# A nanobody against UPF0102 protein DDY38_10335

Our target, UPF0102 protein DDY38_10335 from a Bacillota bacterium: MVAVPCTVAPSGVWSMNKQAVGKKGEEFAMATARAEGYQVIEHNYRCPLGEIDLILQKGDIVVFAEVKTRRGDSFGEAWESVTESKQERIRRVAAWYVRERDLCQCTFRFDVFSIHIERQPCQYRWFKDAF

Our starting nanobody: QVQLQESGGGLVQAGGSLRLSCAVSGSISIIYFMDWYRQAPGKQRELVASLDNRGSTNYADSVKGRFTITRDNAKNTVYLQMNSLKPEDTAVYYCHAILRLRPQPRRFSSYWGQGTQVTVSS

The predicted pose of the binder on its target:
């Protein structure tokens, strides 16, 4: 159920820009989340305090997710982690979002998606409750 | 059981100054935002000033340069210093917080004060 068959997001829609590798990773993460019954309620949310890649919801659980996309060989620990500074920035943006959308009655979670988009099938890990 | 207790409102002449206080109590894990909102007669409530847990501030354009939000961590109290007051600043001012309670670590909670009247006469 975590594995949606990985086809890289439809090439025709995204092929206009080779720098869209991150967008293809985010498209895959969204498809994966939907396959597990999550709704995608924001993509690339911005506020004065910063940004969150994905905001998902399933029932009364709201998920703030960072998406890490890579194309080739890389050293795993660095690309699968979010620094403490980034974690705190994400928490502040999440609090801003919760205030704006009146979600205080919800349970929240912070996740990380780690995605290799140039593999067939696409390889990924979804770190739930990552921080 | 979080309580936000506002004080410092009143009547002041245009050009004058006033300091609002908001004391926060309760079993709190972390406060992400301490905010001041205001609501003038016949208008919607608007965010005036916000202070986050890292000390970053945000102000409505209409009050930038005149109002300053600060925090006293020892007293768990937030202040709104209002200088160069104008009749247009007349409103009920509300303290607001977004926070996490110690027994509910996965939830944000929103709390409001009772409001304090600020009246600026010309």
């Amino acid at each position: 159920m975590v594995a949606v068959p990985c086809t890289v997001a439809p090439s025709g829609v995204w092929s206009m820009n080779k720098q869209a590798v991150g967008k293809k990773g985010e498209e895959f993460a969204m498809a994966t989340a939907r396959a597990e019954g999550y709704q995608v309620i924001e993509h690339n949310y911005r506020c004065p305090l910063g940004e969150i890649d994905l905001i998902l919801q399933k029932g009364d659980i709201v998920v703030f997710a960072e998406v890490k996309t890579r194309r080739g060989d890389s050293f795993g620990e660095a690309w699968e982690s979010v620094t403490e500074s980034k974690q705190e920035r994400i928490r502040r943006v999440a609090a801003w979002y919760v205030r704006e959308r009146d979600l205080c009655q919800c349970t929240f979670r912070f996740d990380v998606f780690s995605i290799h988009i140039e593999r067939q099938p696409c390889q990924y890990r979804w770190f739930k409750d990552a921080f | 059981q979080v309580q936000l207790q506002e004080s410092g409102g009143g009547l002041v002449q245009a050009g004058g100054s006033l300091r609002l206080s908001c004391a926060v109590s309760g079993s709190i894990s972390i406060i992400y935002f301490m905010d001041w909102y205001r609501q003038a007669p016949g208008k919607q409530r608007e965010l005036v000033a916000s202070l986050d847990n890292r000390g970053s501030t945000n102000y409505a354009d209409s009050v930038k340069g005149r109002f300053t939000i600060t925090r006293d961590n020892a007293k768990n109290t937030v202040y709104l210093q209002m200088n160069s007051l104008k009749p247009e600043d007349t409103a009920v001012y509300y303290c607001h917080a977004i926070l996490r309670l110690r027994p509910q670590p996965r939830r944000f909670s929103s709390y409001w004060g009772q409001g304090t009247q600020v009246t600026v006469s010309s």

The site centred on a target helix running through Arg91, Arg92, Ala95, Trp96 and Arg99, so it mixed positive charge with nonpolar surface. Beside it lay the target's Leu49 loop and a strand carrying Thr107 and Phe108.

I'll number each chain sequentially, without an antibody scheme. Every structure and change in binding you'll hear about was computed, not measured. Each variant was built from the best design so far, the incumbent, and compared with it.

## The helix and its flanks

We began with F33Y in CDR1, where the binder's Phe33 nestled against target Leu49, Ala95, Trp96 and Arg99. For this variant, we'd expect binding to be far weaker than the starting design's. No reliable binding pose emerged, perhaps because the niche could not accommodate an added hydroxyl.

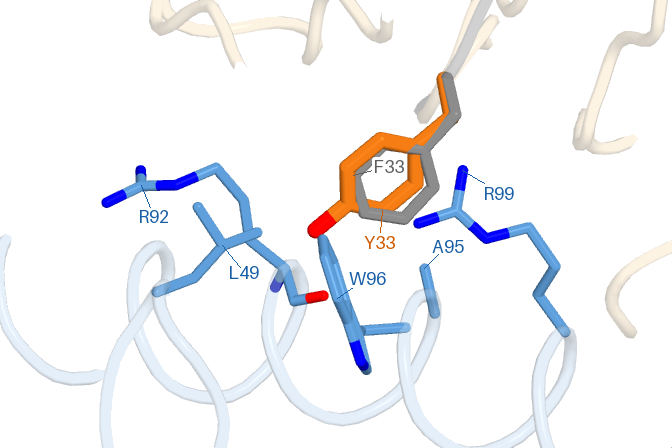
F33Y overlaid on the earlier pose, with the old side chain gray, the new one orange, and target Leu49, Arg92, Ala95, Trp96 and Arg99 blue. Dashes in these pictures mark polar contacts in a single prediction; the text counts only contacts that most of the models share.

R100G removed a CDR3 side chain that lay against target Phe108, near the like charge of target Arg91. If I had to sum up the prediction in a word, it'd be worse. Gly100 made no steady contact, and despite some gains elsewhere, binder Arg106 lost its backbone hydrogen bond to target Phe108. Lost packing and a floppier loop may have outweighed any relief from repulsion.

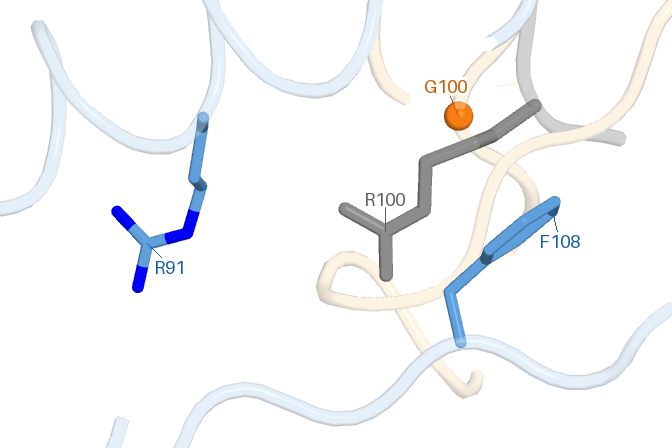
R100G beside target Arg91 and Phe108.

In CDR2, N58I replaced an asparagine that only grazed target Trp96. With this substitution, the nanobody ranked above the incumbent in predicted binding. Ile58 settled against Trp96, presumably because a branched hydrocarbon suited the indole ring better than a polar amide did. N58I was carried forward.

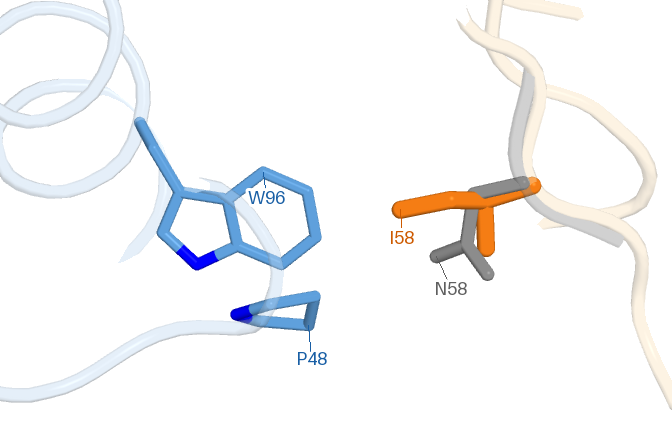
N58I with target Pro48 and Trp96.

## CDR3 along the strand and helix

R107K changed a binder arginine that, in the new incumbent, touched target Cys106 and hydrogen-bonded to Thr107. The short version: likely no change in binding. The lysine merely brushed that strand, suggesting that those contacts mattered little, at least with the charge preserved. Arg107 stayed.

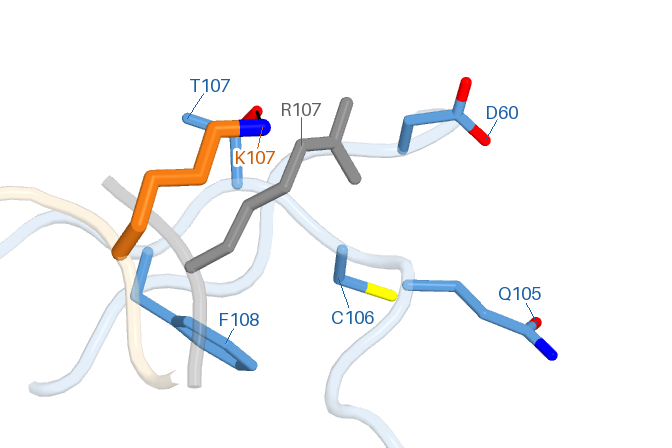
R107K near target Cys106, Thr107 and Phe108.

H96E put an acid where the binder's His96 rested on target Arg99. It left the predicted hold on the target far looser than the incumbent's. You might have expected a salt bridge, but no convincing complex formed. Possibly the glutamate sat poorly near binder Asp35, which already paired with that arginine.

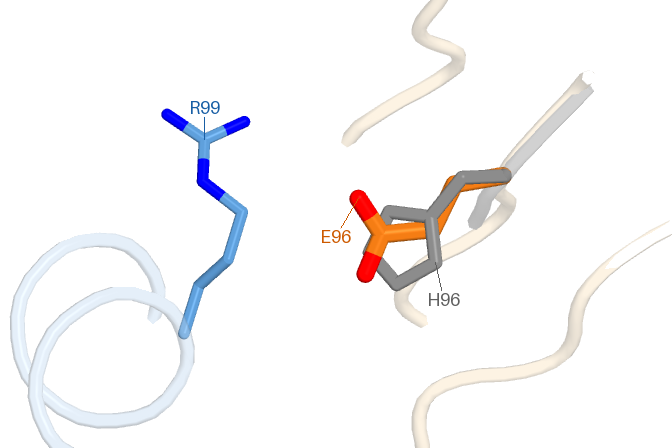
H96E superimposed on the earlier pose, with target Arg99.

## The nonpolar face of the helix

The binder had its own Phe108, in CDR3, touching target Ala94, Ala95, Val98 and Phe108, and F108I exchanged it for isoleucine. Here we'd expect much weaker binding than the incumbent's. The variant could not be placed with confidence. I suspect isoleucine lacked the reach to cover the surface left open by the two small alanines.

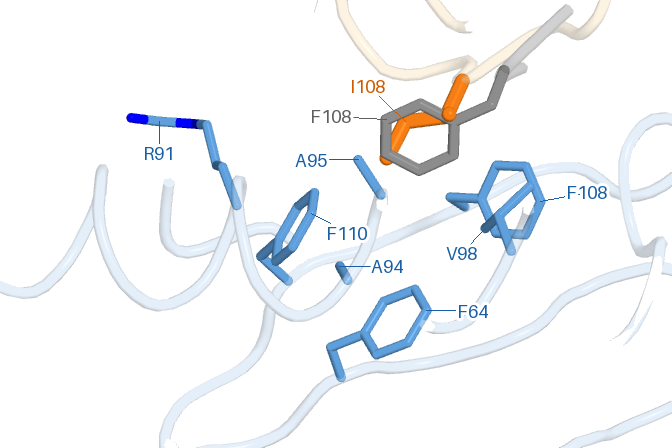
F108I among target Ala94, Ala95, Val98 and Phe108.

F33V put a small, branched side chain in place of the binder ring that met target Leu49, Ala95, Trp96 and Arg99. In a word, the forecast was worse, and by a wide margin. No dependable pose appeared; valine was probably too short to bridge loop and helix.

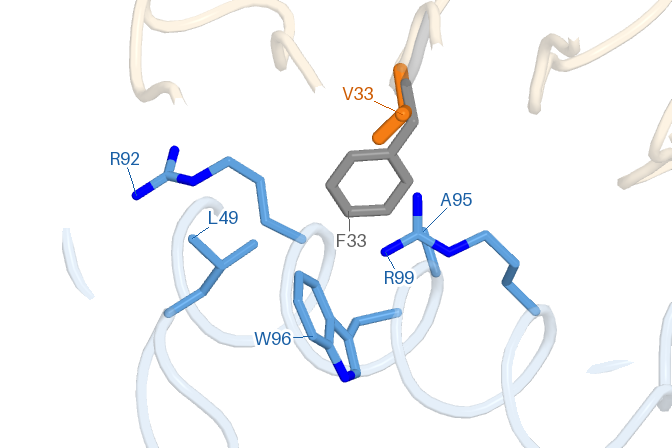
F33V laid onto the earlier pose, with target Leu49, Ala95, Trp96 and Arg99.

F33D offered those same target neighbours a carboxylate instead. As a binder, this variant likely ranked far below the incumbent. Its placement was uncertain, and any attraction to target Arg99 apparently could not repay losing the ring and burying a charge.

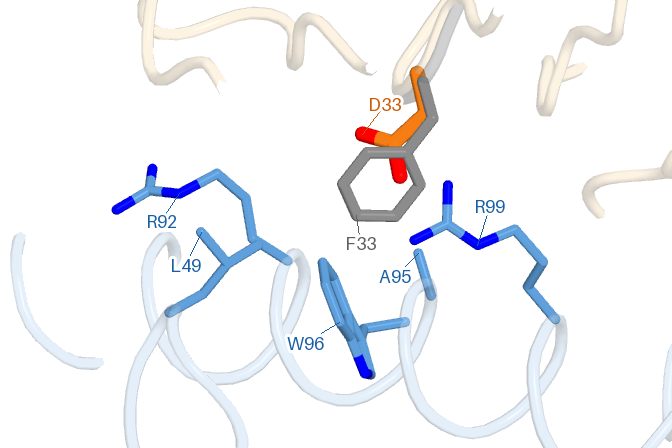
F33D on the earlier pose, amid target Leu49, Ala95, Trp96 and Arg99.

Back in CDR3, F108L substituted leucine for the ring covering target Ala94, Ala95, Val98 and Phe108. In brief: likely much worse binding. Again there was no trustworthy pose. Taken with isoleucine, this suggested that the patch needed a broad, flat ring, and that hydrophobicity alone was insufficient.

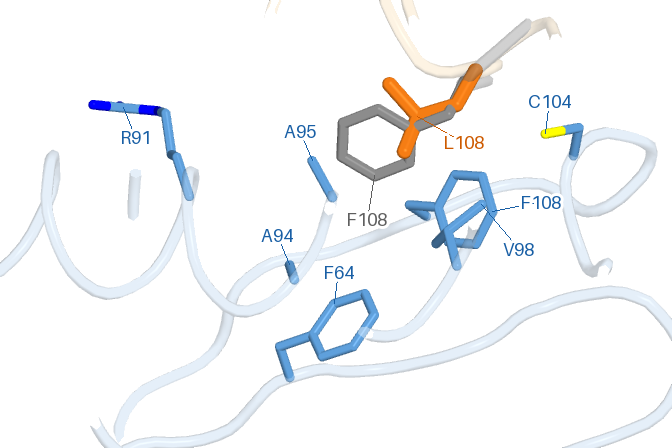
F108L facing target Ala94, Ala95, Val98 and Phe108.

## Around the target's arginines

R100T revisited the binder's Arg100, which in this incumbent leaned on target Phe108. It left the modelled grip about as it was. Threonine kept that contact, while binder Arg107 and Phe108 picked up contacts with target Gln105. Set beside glycine, this hinted that having a side chain mattered more than having a charge. The substitution was not kept.

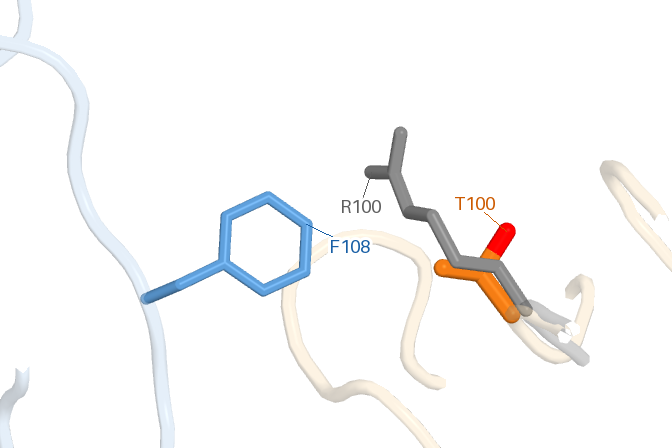
R100T next to target Phe108.

R54A trimmed a CDR2 arginine that lay against target Arg92, positive beside positive. For this variant, we'd expect stronger binding than the incumbent's. Ala54 still touched Arg92, so the gain plausibly came from removing repulsion while preserving contact. R54A joined N58I in the incumbent.

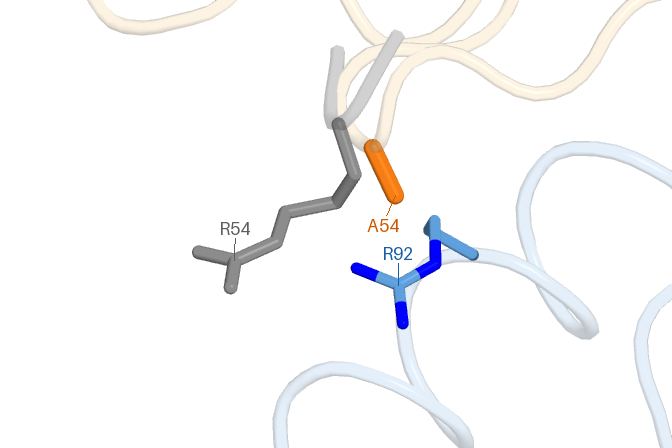
R54A alongside target Arg92.

D35W placed tryptophan where the binder's Asp35, in CDR1, formed a salt bridge with target Arg99. My one-word summary of the prediction would be worse, and greatly so. No clear docking arrangement remained, probably because the charge pair was gone and a bulky ring had to be fitted in.

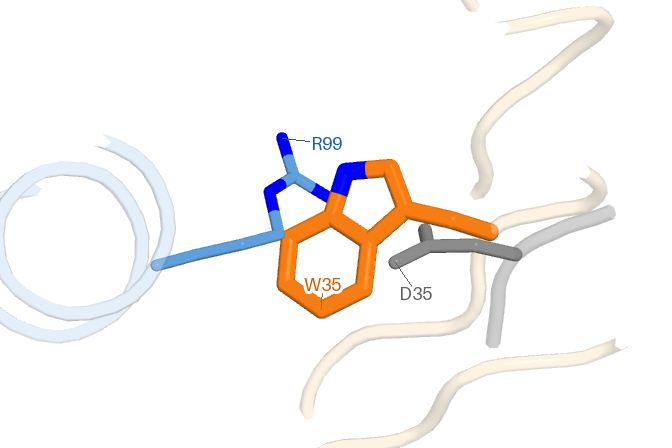
D35W overlaid on the earlier pose, with target Arg99.

D35K reversed the charge on the binder's side of that salt bridge. With it, the nanobody fell far below the incumbent in expected binding. The pose was again unresolved. Lysine would presumably repel target Arg99, and both substitutions here pointed to a need for the acid.

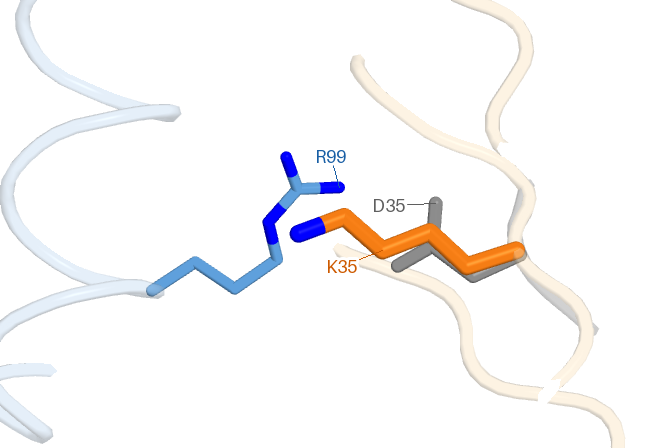
D35K set onto the earlier pose, by target Arg99.

D52E lengthened a CDR2 acid that touched target Arg92, although their original salt bridge was absent in this incumbent. The short version: likely far worse binding. Yet Glu52 formed that bridge and reached target Leu49, while binder Asn53 lost its contact with Arg92. Those changes did not explain so large a drop.

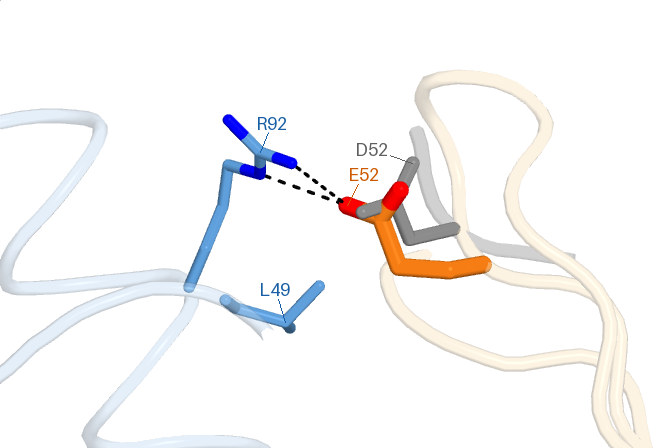
D52E with target Leu49 and Arg92.

In CDR3, I98F introduced a ring where the binder's Ile98 touched only target Arg99. It left the computed hold tighter than the incumbent's. Phe98 spread across target Ala95, Val98, Arg99 and Cys104. That wider coverage seemingly outweighed the loss of hydrogen bonds from binder Ser50 to target Arg99 and from binder Arg107 to the backbone of target Gln105. I98F was kept.

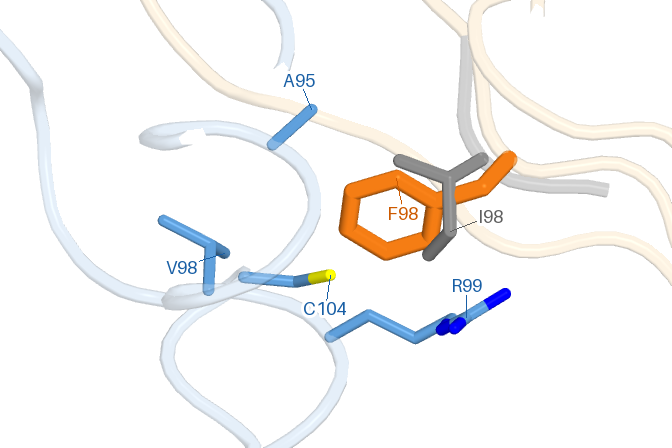
I98F against target Ala95, Val98, Arg99 and Cys104.

## The whole interface

The best design combined N58I, R54A and I98F, and was predicted to bind far better than the start, with a confidently modelled interface: QVQLQESGGGLVQAGGSLRLSCAVSGSISIIYFMDWYRQAPGKQRELVASLDNAGSTIYADSVKGRFTITRDNAKNTVYLQMNSLKPEDTAVYYCHAFLRLRPQPRRFSSYWGQGTQVTVSS

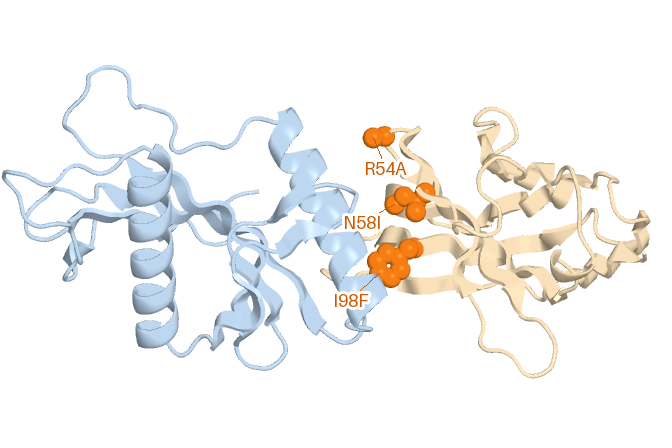
The final complex, with the target pale blue, the binder pale orange and the substituted side chains as orange spheres.

So what did this target want? The predictions favored phenylalanines at binder positions 33, 98 and 108, covering the helix around target Ala95, plus a hydrophobic side chain at binder position 58 against target Trp96. They favored keeping the binder's Asp35 and His96 at target Arg99, and meeting target Arg92 with the short Asp52 and a small, neutral residue at 54. Binder position 100 tolerated threonine, and 107 tolerated lysine.

They argued against glycine at 100, positive charge at 35 or 54, and swapping the rings at 33 or 108 for smaller side chains. Even an added hydroxyl at 33 was costly, and so was glutamate at 52 or 96, despite the arginines on the target's helix.